The target was a lipid/polyisoprenoid-binding YceI-like domain-containing protein from Thermus.

Target sequence: MLRGIALLFLLGWAAAATYQVSGETLYEARAPLGAFRGVNPTLEGQVVFELTKGFLQGRVCLDLSAWDSKEPLRDRHTREMFQVDRYPRACLDLEGFDPSRGLVLGTLSLHGVERKVSVPVRYTLEEGGRLLRFEGELEVLLSDYGLKAPSFMGMRVQDRVVVRVKGQGVAR

Starting minibinder sequence: GLSPLSEAAIDEALDEMAALTAEQLRDMFLEQVEAQAPTEGIKAIARELLRLLLEERRRNGGEFDRAASRRIITDHMRRNA

Co-folded model of the target and the binder:
């Protein structure tokens, strides 16, 4: 009995690892006056990932007040649009991974709205699986989350915003 | 340079201008230019459009003139295409 329990424990432990994740995101938005970008270095969370079975669970969040586009007035407009005093964070609940397509499956919570998303992600495992590095890309329609981009005299930000993420996780 | 606005976008802009005082137009226009323009060159082009629109309104006794304003917008966009 004890030998069988130990064997099952060893097989289960070898199947997955828990990572403390950190990273940054970049948005790219377009408007008639031109394209602009903001960076947010506050991506953080915890992820349980097992490569061979495509198992992925966890949660990563972003502090929406931390966007930096190098234009303070633009960043104020961004904070106002997200209503960060009321909805300070965007979070992705990780629910699975499709290894054949390289898709992270999850639920994005943004501006009080939850939506299922599929996020293309590329990753590497380094140092015998201790270090996870990843890059992903997500398209967000602002209207899907009840967000109203500023608009005046045809100066309207496009509804579709591209979000790129890169980061790393350290196994614990 | 600026990307051309569609005729529908110009009509929408004129509708918005019709509802504003000169001071409201100036303040709202400048805020969007500072927030959206990617370069100082684009900001300067947009600020000149605002100057022309406010000058026309001032010459028209403070009243909005839709046809004159449309001409100013379209001529300015063409010069800076």
């Amino acid at each position: 009995m004890l030998r069988g329990i130990a064997l099952l424990f060893l097989l289960g432990w070898a199947a997955a690892a828990t990572y403390q994740v950190s990273g940054e995101t970049l948005y790219e938005a377009r408007a008639p006056l031109g394209a602009f970008r903001g960076v947010n270095p506050t991506l953080e969370g915890q992820v349980v990932f097992e490569l061979t079975k495509g198992f992925l669970q966890g949660r990563v969040c972003l502090d929406l007040s931390a966007w930096d586009s190098k234009e303070p007035l633009r960043d104020r407009h961004t904070r106002e649009m997200f209503q960060v005093d009321r909805y300070p964070r965007a979070c992705l609940d990780l629910e699975g991974f499709d290894p054949s397509r390289g898709l992270v499956l999850g639920t994005l919570s943004l501006h009080g709205v939850e939506r299922k998303v599929s996020v293309p992600v590329r990753y590497t495992l380094e140092e015998g699986g201790r270090l996870l590095r990843f890059e992903g890309e997500l398209e967000v329609l602002l209207s899907d989350y009840g967000l109203k981009a500023p608009s005046f005299m045809g100066m309207r930000v496009q509804d579709r915003v591209v979000v790129r993420v890169k980061g790393q996780g350290v196994a614990r | 340079g600026l990307s051309p606005l569609s005729e529908a976008a110009i009509d929408e802009a004129l509708d918005e201008m019709a509802a504003l005082t000169a001071e409201q137009l100036r303040d709202m226009f400048l805020e969007q230019v500072e927030a959206q323009a990617p370069t100082e060159g684009i900001k300067a082009i947009a600020r000149e459009l605002l100057r022309l629109l406010l000058e026309e309104r001032r010459r028209n006794g403070g009243e909005f003139d839709r046809a004159a304003s449309r001409r100013i917008i379209t001529d300015h966009m063409r010069r800076n295409a």

Nothing here was measured in an experiment; all structures and effects on binding are computational predictions.

We begin with a variant that paired L25Q with E31D, both in the binder's second helix. L25 had rested against the target's F152, while E31 had formed a salt bridge with target R76, hydrogen-bonded to H77 and leaned on L73 and H77. Against the target, this form was predicted to perform far worse than the starting design. No reliable binding pose emerged, so there were no new contacts to inspect. Glutamine may have been too polar beside an aromatic ring, or aspartate too short to reach its partners.

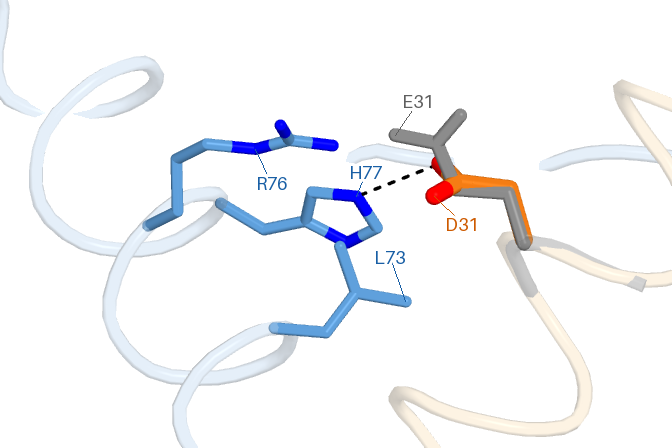
E31D beside target L73, R76 and H77, with the old side chain in gray, the new one in orange and target residues in blue. Throughout, dashed lines are the polar contacts of just the one model drawn; the discussion ignores those that don't recur across predictions.

Next came A13M, in the first helix, where the small alanine had sat against the target's M153. The substitution weakened predicted binding, and the binder could not be placed with confidence. Perhaps the space beside M153 had room for a methyl group and little more.

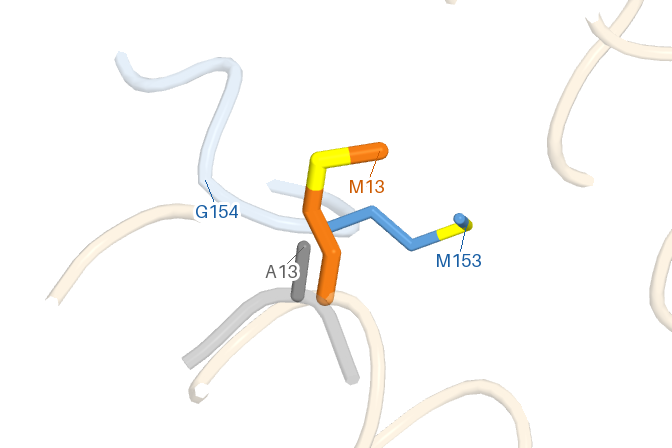
A13M beside target M153 and G154.

P38S changed the loop after the second helix, where proline had touched the target's L33 and G34. With it, the modelled association seemed to hold, and the starting design remained the working design. Serine kept the G34 contact and made two hydrogen bonds to the backbone of L33, one through its own backbone. Polar bonds apparently made up for the lost proline packing.

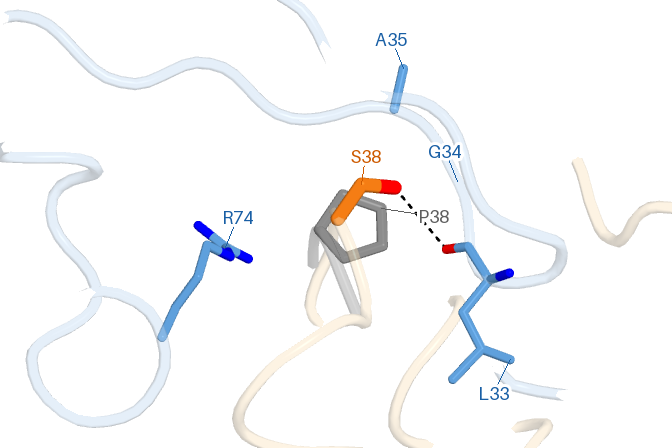
P38S with target L33, G34, A35 and R74.

Another variant combined E12Q and L20Y. In the first helix, E12 had formed a salt bridge with the target's R156, and in the following loop L20 had lain against target F152. This form was predicted to perform far worse than the working design and had no dependable pose. The lost charge, crowding by the larger tyrosine, or both could have been responsible.

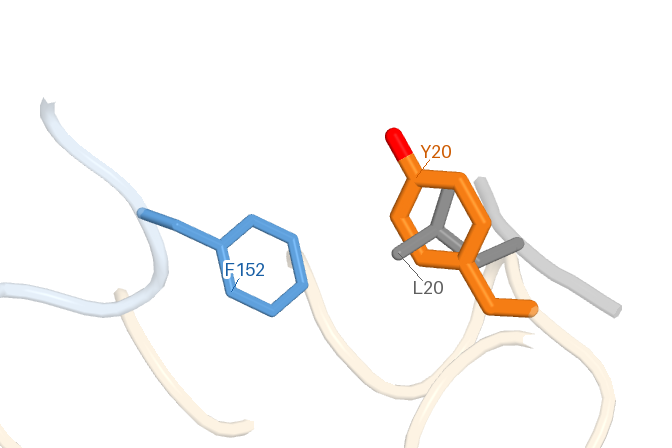
L20Y next to target F152.

Q36L altered the end of the second helix, where glutamine had lain against the target's M155 and hydrogen-bonded to its backbone. The substitution greatly weakened predicted binding, again leaving no trustworthy pose. Leucine has no polar group in its side chain, which suggested that this position needed a hydrogen-bonding partner for the target.

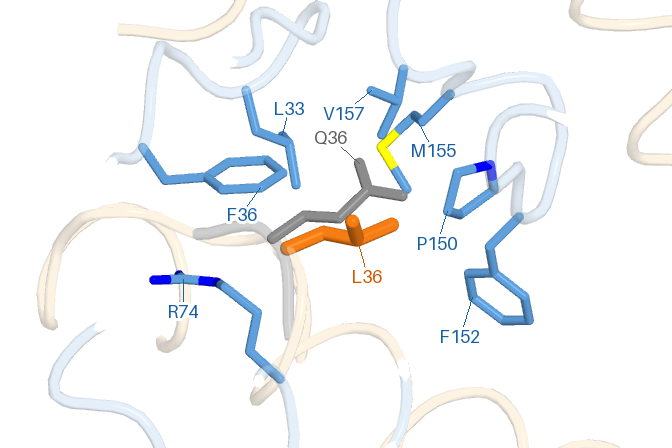
Q36L among target L33, F36, R74, P150, F152, M155 and V157.

E34H replaced a second-helix glutamate that had touched the target's L73 and sat near the like charge of target E71. The computed association seemed to hold, and the substitution was not kept. Histidine only grazed E71, L73 and R74, while binder L5 reached target G154 and binder Q36 reached target A31. Any relief from repulsion may have been offset by looser packing.

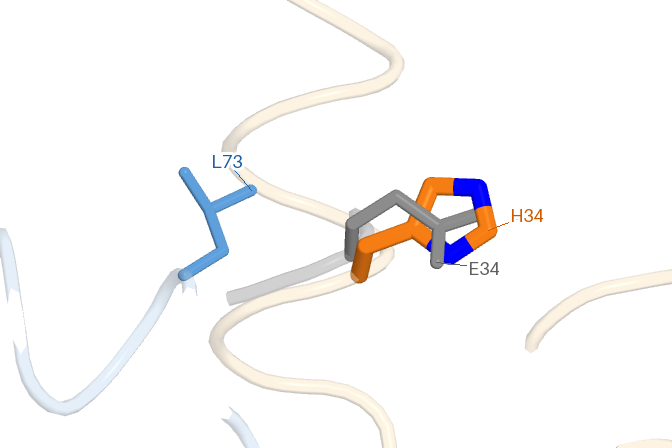
E34H beside target L73.

Q32F and Q36Y then arrived together in the second helix. Q32 had touched the target's F152 and M155, and Q36 had made its packing contact and hydrogen bond with M155. This form was predicted to outperform the working design and took its place.

F32 kept both of its partners and added target L33 and S151. Y36 spread across target F36, R74, H77, P150 and V157, and hydrogen-bonded to H77. Elsewhere, binder E16, L25 and F29 each gave up a packing contact. The two rings probably filled a largely nonpolar surface better than the glutamines had, with tyrosine still supplying a polar tip, although their shares of the gain could not be separated.

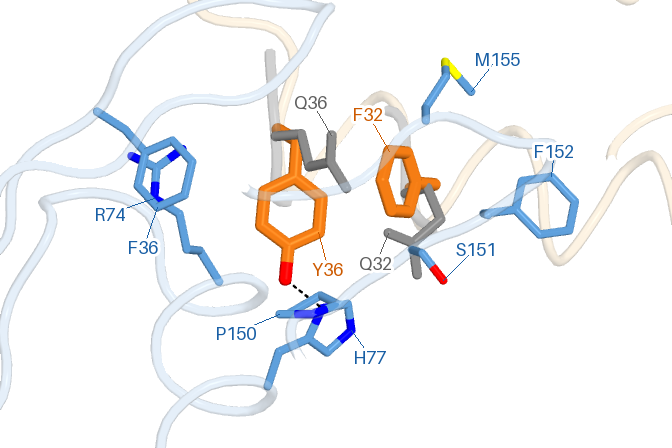
Q32F and Q36Y with target F36, R74, H77, P150, S151, F152 and M155.

M77W lay in the binder's fourth helix, where methionine had made no lasting contact with the target. The substitution improved predicted binding and was carried forward. Tryptophan now lay against the target's M155. Its broad ring likely bridged a gap, bringing another helix onto the nonpolar loop already held by F32.

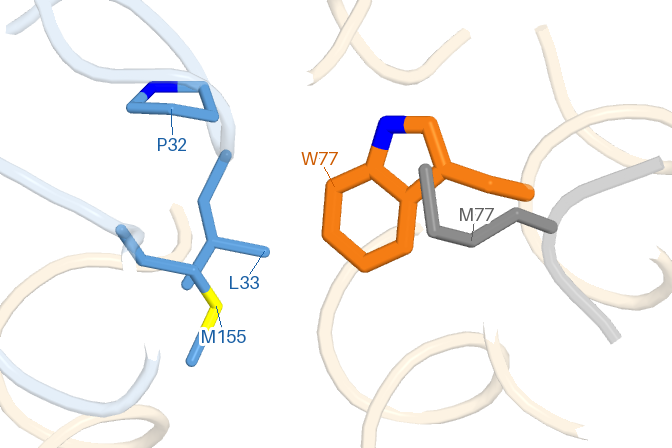
M77W near target P32, L33 and M155.

The next variant joined L5M, in the binder's opening loop, with Y36K. L5 had touched the target's P32, and Y36 had held its five neighbors and its hydrogen bond to H77. With this pair, the modelled association seemed to deteriorate.

M5 kept P32 and added target G154. K36 preserved the hydrogen bond and the contacts with target F36, P150 and V157, but no longer packed against R74 or H77. A slender, positive side chain beside an arginine was plausibly a poor substitute for the ring, though L5M could also have contributed.

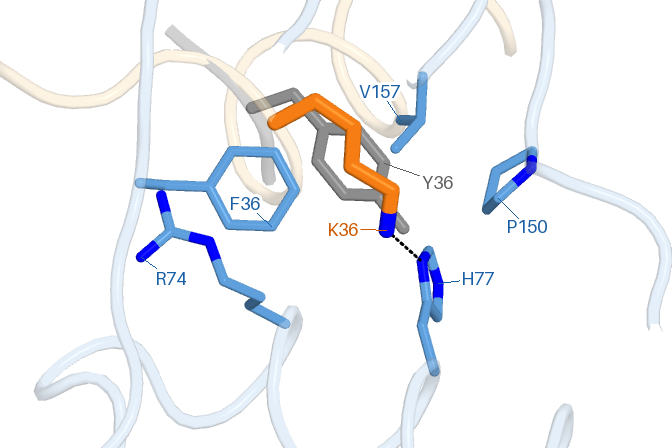
Y36K among target F36, R74, H77, P150 and V157.

S3E, also in the opening loop, was tried together with P38S. S3 had touched the target's P32 and shared a backbone hydrogen bond with it, while P38 still rested on target L33 and G34. This form was predicted to perform better and became the working design.

E3 kept the P32 contacts and added a salt bridge to target R30, and S38 again bonded to the backbone of L33. Among other shifts, binder F32 reached target P150 and binder K43 paired with target E71. Since P38S alone had been neutral, the R30 salt bridge was an appealing explanation, but S3E was never tested by itself.

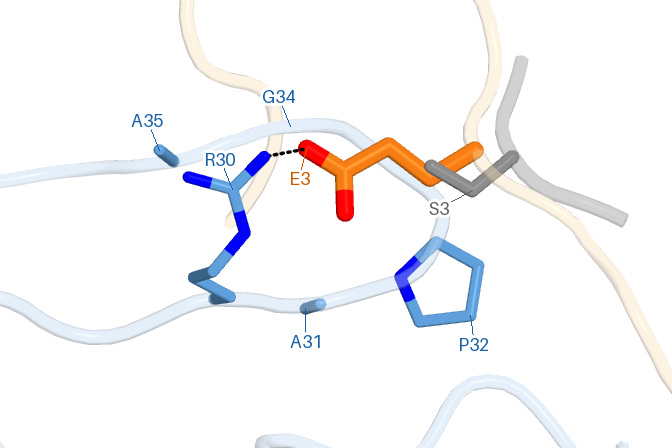
S3E with target R30, A31, P32, G34 and A35.

E3M and S38D revisited those positions, where glutamate had paired with the target's R30 and serine had bonded to the L33 backbone. Together they weakened predicted binding. M3 still touched R30 and P32 but could form no salt bridge. D38 kept the backbone-to-backbone bond with L33, while its side chain bonded to the backbone of target A35 instead. Binder K43 also lost its pairing with E71. The missing charge pairs may have mattered, as may the rearranged loop bonds.

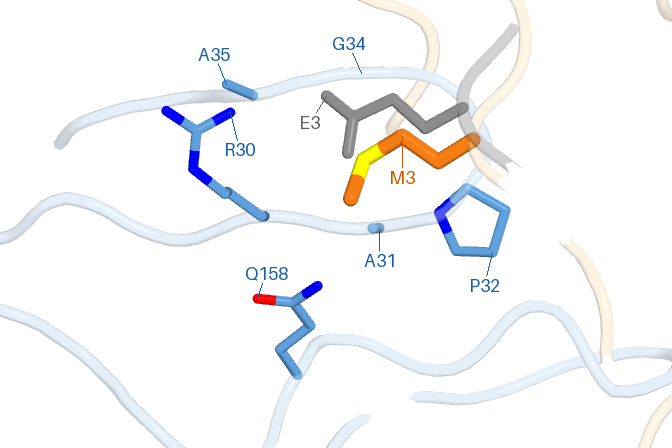
E3M with target R30, A31, P32, G34, A35 and Q158.

Then came E16D in the first helix and K43S in the third. E16 had lain against the target's M153 and hydrogen-bonded to its backbone, and K43 had formed the salt bridge to E71. With these substitutions, the computed association seemed to deteriorate.

D16 kept both interactions, whereas S43 had no persistent partner. Binder L25 also slipped from target F152, and binder E31 from target H77. Losing the lysine's charge was one possible cause, but that salt bridge came and went between variants, and the shorter aspartate may have shifted the fit.

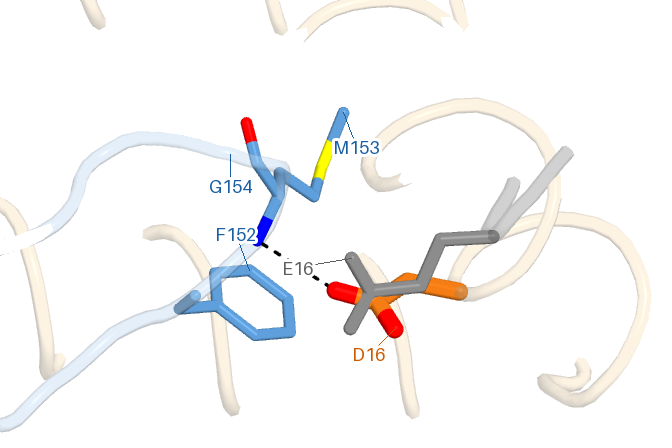
E16D beside target F152, M153 and G154.

E12H was paired with Y36V. By now E12 rested against the target's G154, while Y36 still occupied its broad site beside H77. This form was predicted to perform far worse than the working design. H12 made no consistent contact, and V36 touched only target V157. Binder E40 also came near the like charge of target E71. Valine, short and unable to hydrogen-bond through its side chain, probably left the tyrosine's site largely empty, though the change at position 12 may have added to the cost.

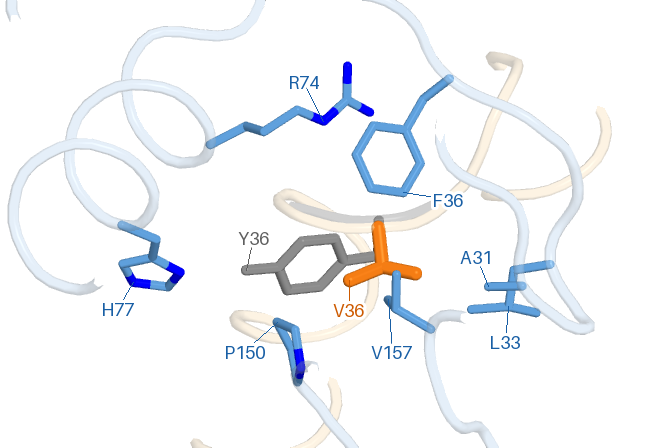
Y36V among target A31, L33, F36, R74, H77, P150 and V157.

M28Y changed a second-helix methionine that had lain against the target's F152. The substitution weakened predicted binding. Tyrosine still touched F152, and binder E31 and A35 each gained a contact, but binder W77 lost one with target P32. The contacts offered no clear explanation; perhaps flexible methionine fitted around F152 better than a rigid ring.

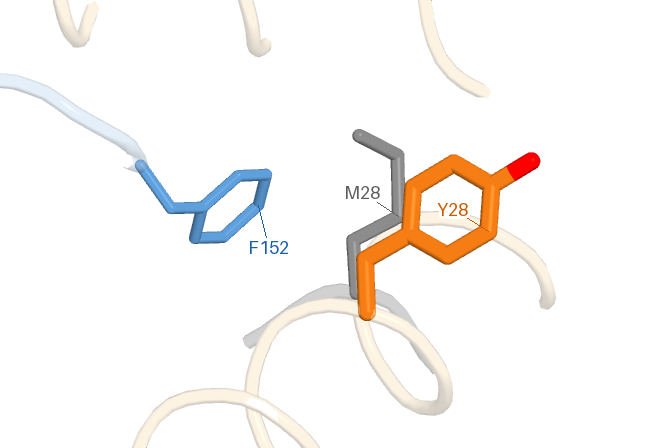
M28Y next to target F152.

Another variant combined E3K with F29Q. E3 had paired with the target's R30, and F29, in the second helix, had touched target F152, M153 and M155. With this pair, the modelled association seemed to deteriorate sharply.

K3 kept its P32 contacts but lost the salt bridge, and Q29 retained only F152. Binder L20 also left F152, and K43 lost E71. A positive charge near R30 and a polar amide amid nonpolar side chains were both likely liabilities, and either could have dominated.

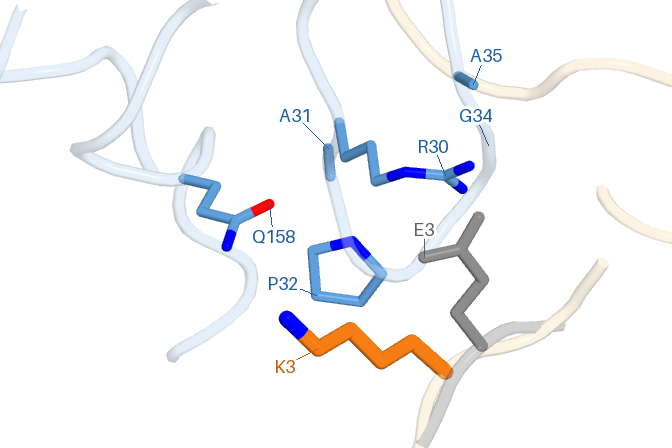
E3K with target R30, A31, P32, G34, A35 and Q158.

F32H replaced the phenylalanine that had touched the target's L33, P150, S151, F152 and M155. This form was predicted to perform on a par with the working design, which stayed as it was. Histidine gave up L33 and P150 but hydrogen-bonded to the backbone of M155, and the K43 salt bridge disappeared. The new bond may have compensated for the smaller ring's reduced packing.

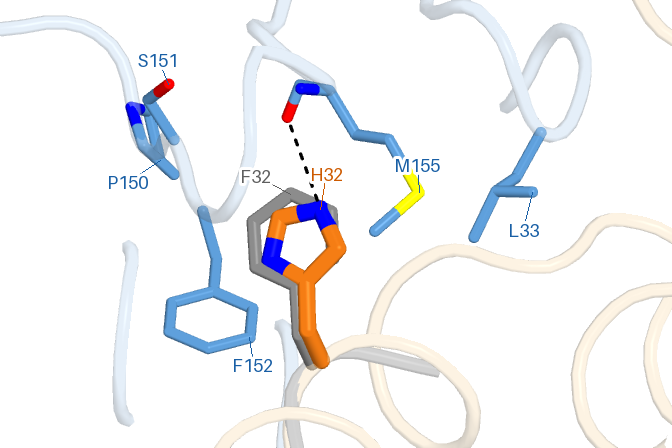
F32H with target L33, P150, S151, F152 and M155.

The best design overall thus carried S3E, Q32F, Q36Y, P38S and M77W. It was predicted to bind far better than the starting design, with a confidently modelled interface.

Final sequence: GLEPLSEAAIDEALDEMAALTAEQLRDMFLEFVEAYASTEGIKAIARELLRLLLEERRRNGGEFDRAASRRIITDHWRRNA

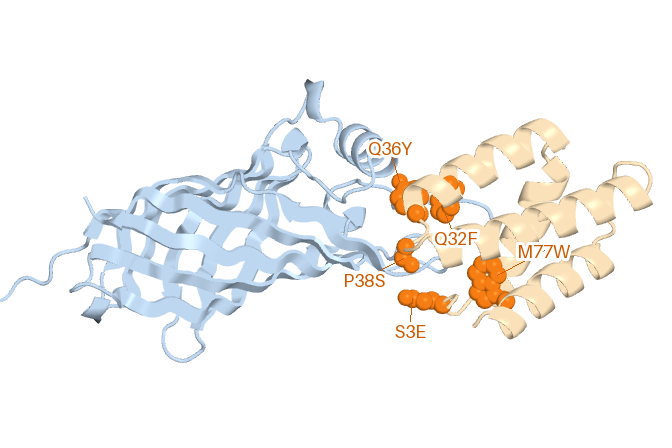
The whole final complex, with the target in pale blue, the binder in pale orange and the side chains that differ from the start as orange spheres.

So what did this target want? The predictions favored a nonpolar cradle for its loop from F152 to M155, built from binder A13, M17, L20, L25, M28 and F29 and extended by tryptophan at 77. They favored a ring at binder position 32, either phenylalanine or histidine, and tyrosine at 36, which offered both broad packing and a hydrogen bond to target H77. Around that core, the favored design kept complementary charges, with binder E3 facing target R30, E31 facing R76 and K43 facing E71, although none was tested alone. Positions 34 and 38 were more forgiving, accepting histidine and serine respectively.

The predictions argued against extra bulk at binder positions 13 and 28 and against leucine at 36. With less certainty, because these substitutions came in pairs, they also disfavored valine or lysine at 36, glutamine at 25 or 29, tyrosine at 20, shortening the acids at 16 or 31, and giving up the charges at 3, 12 or 43.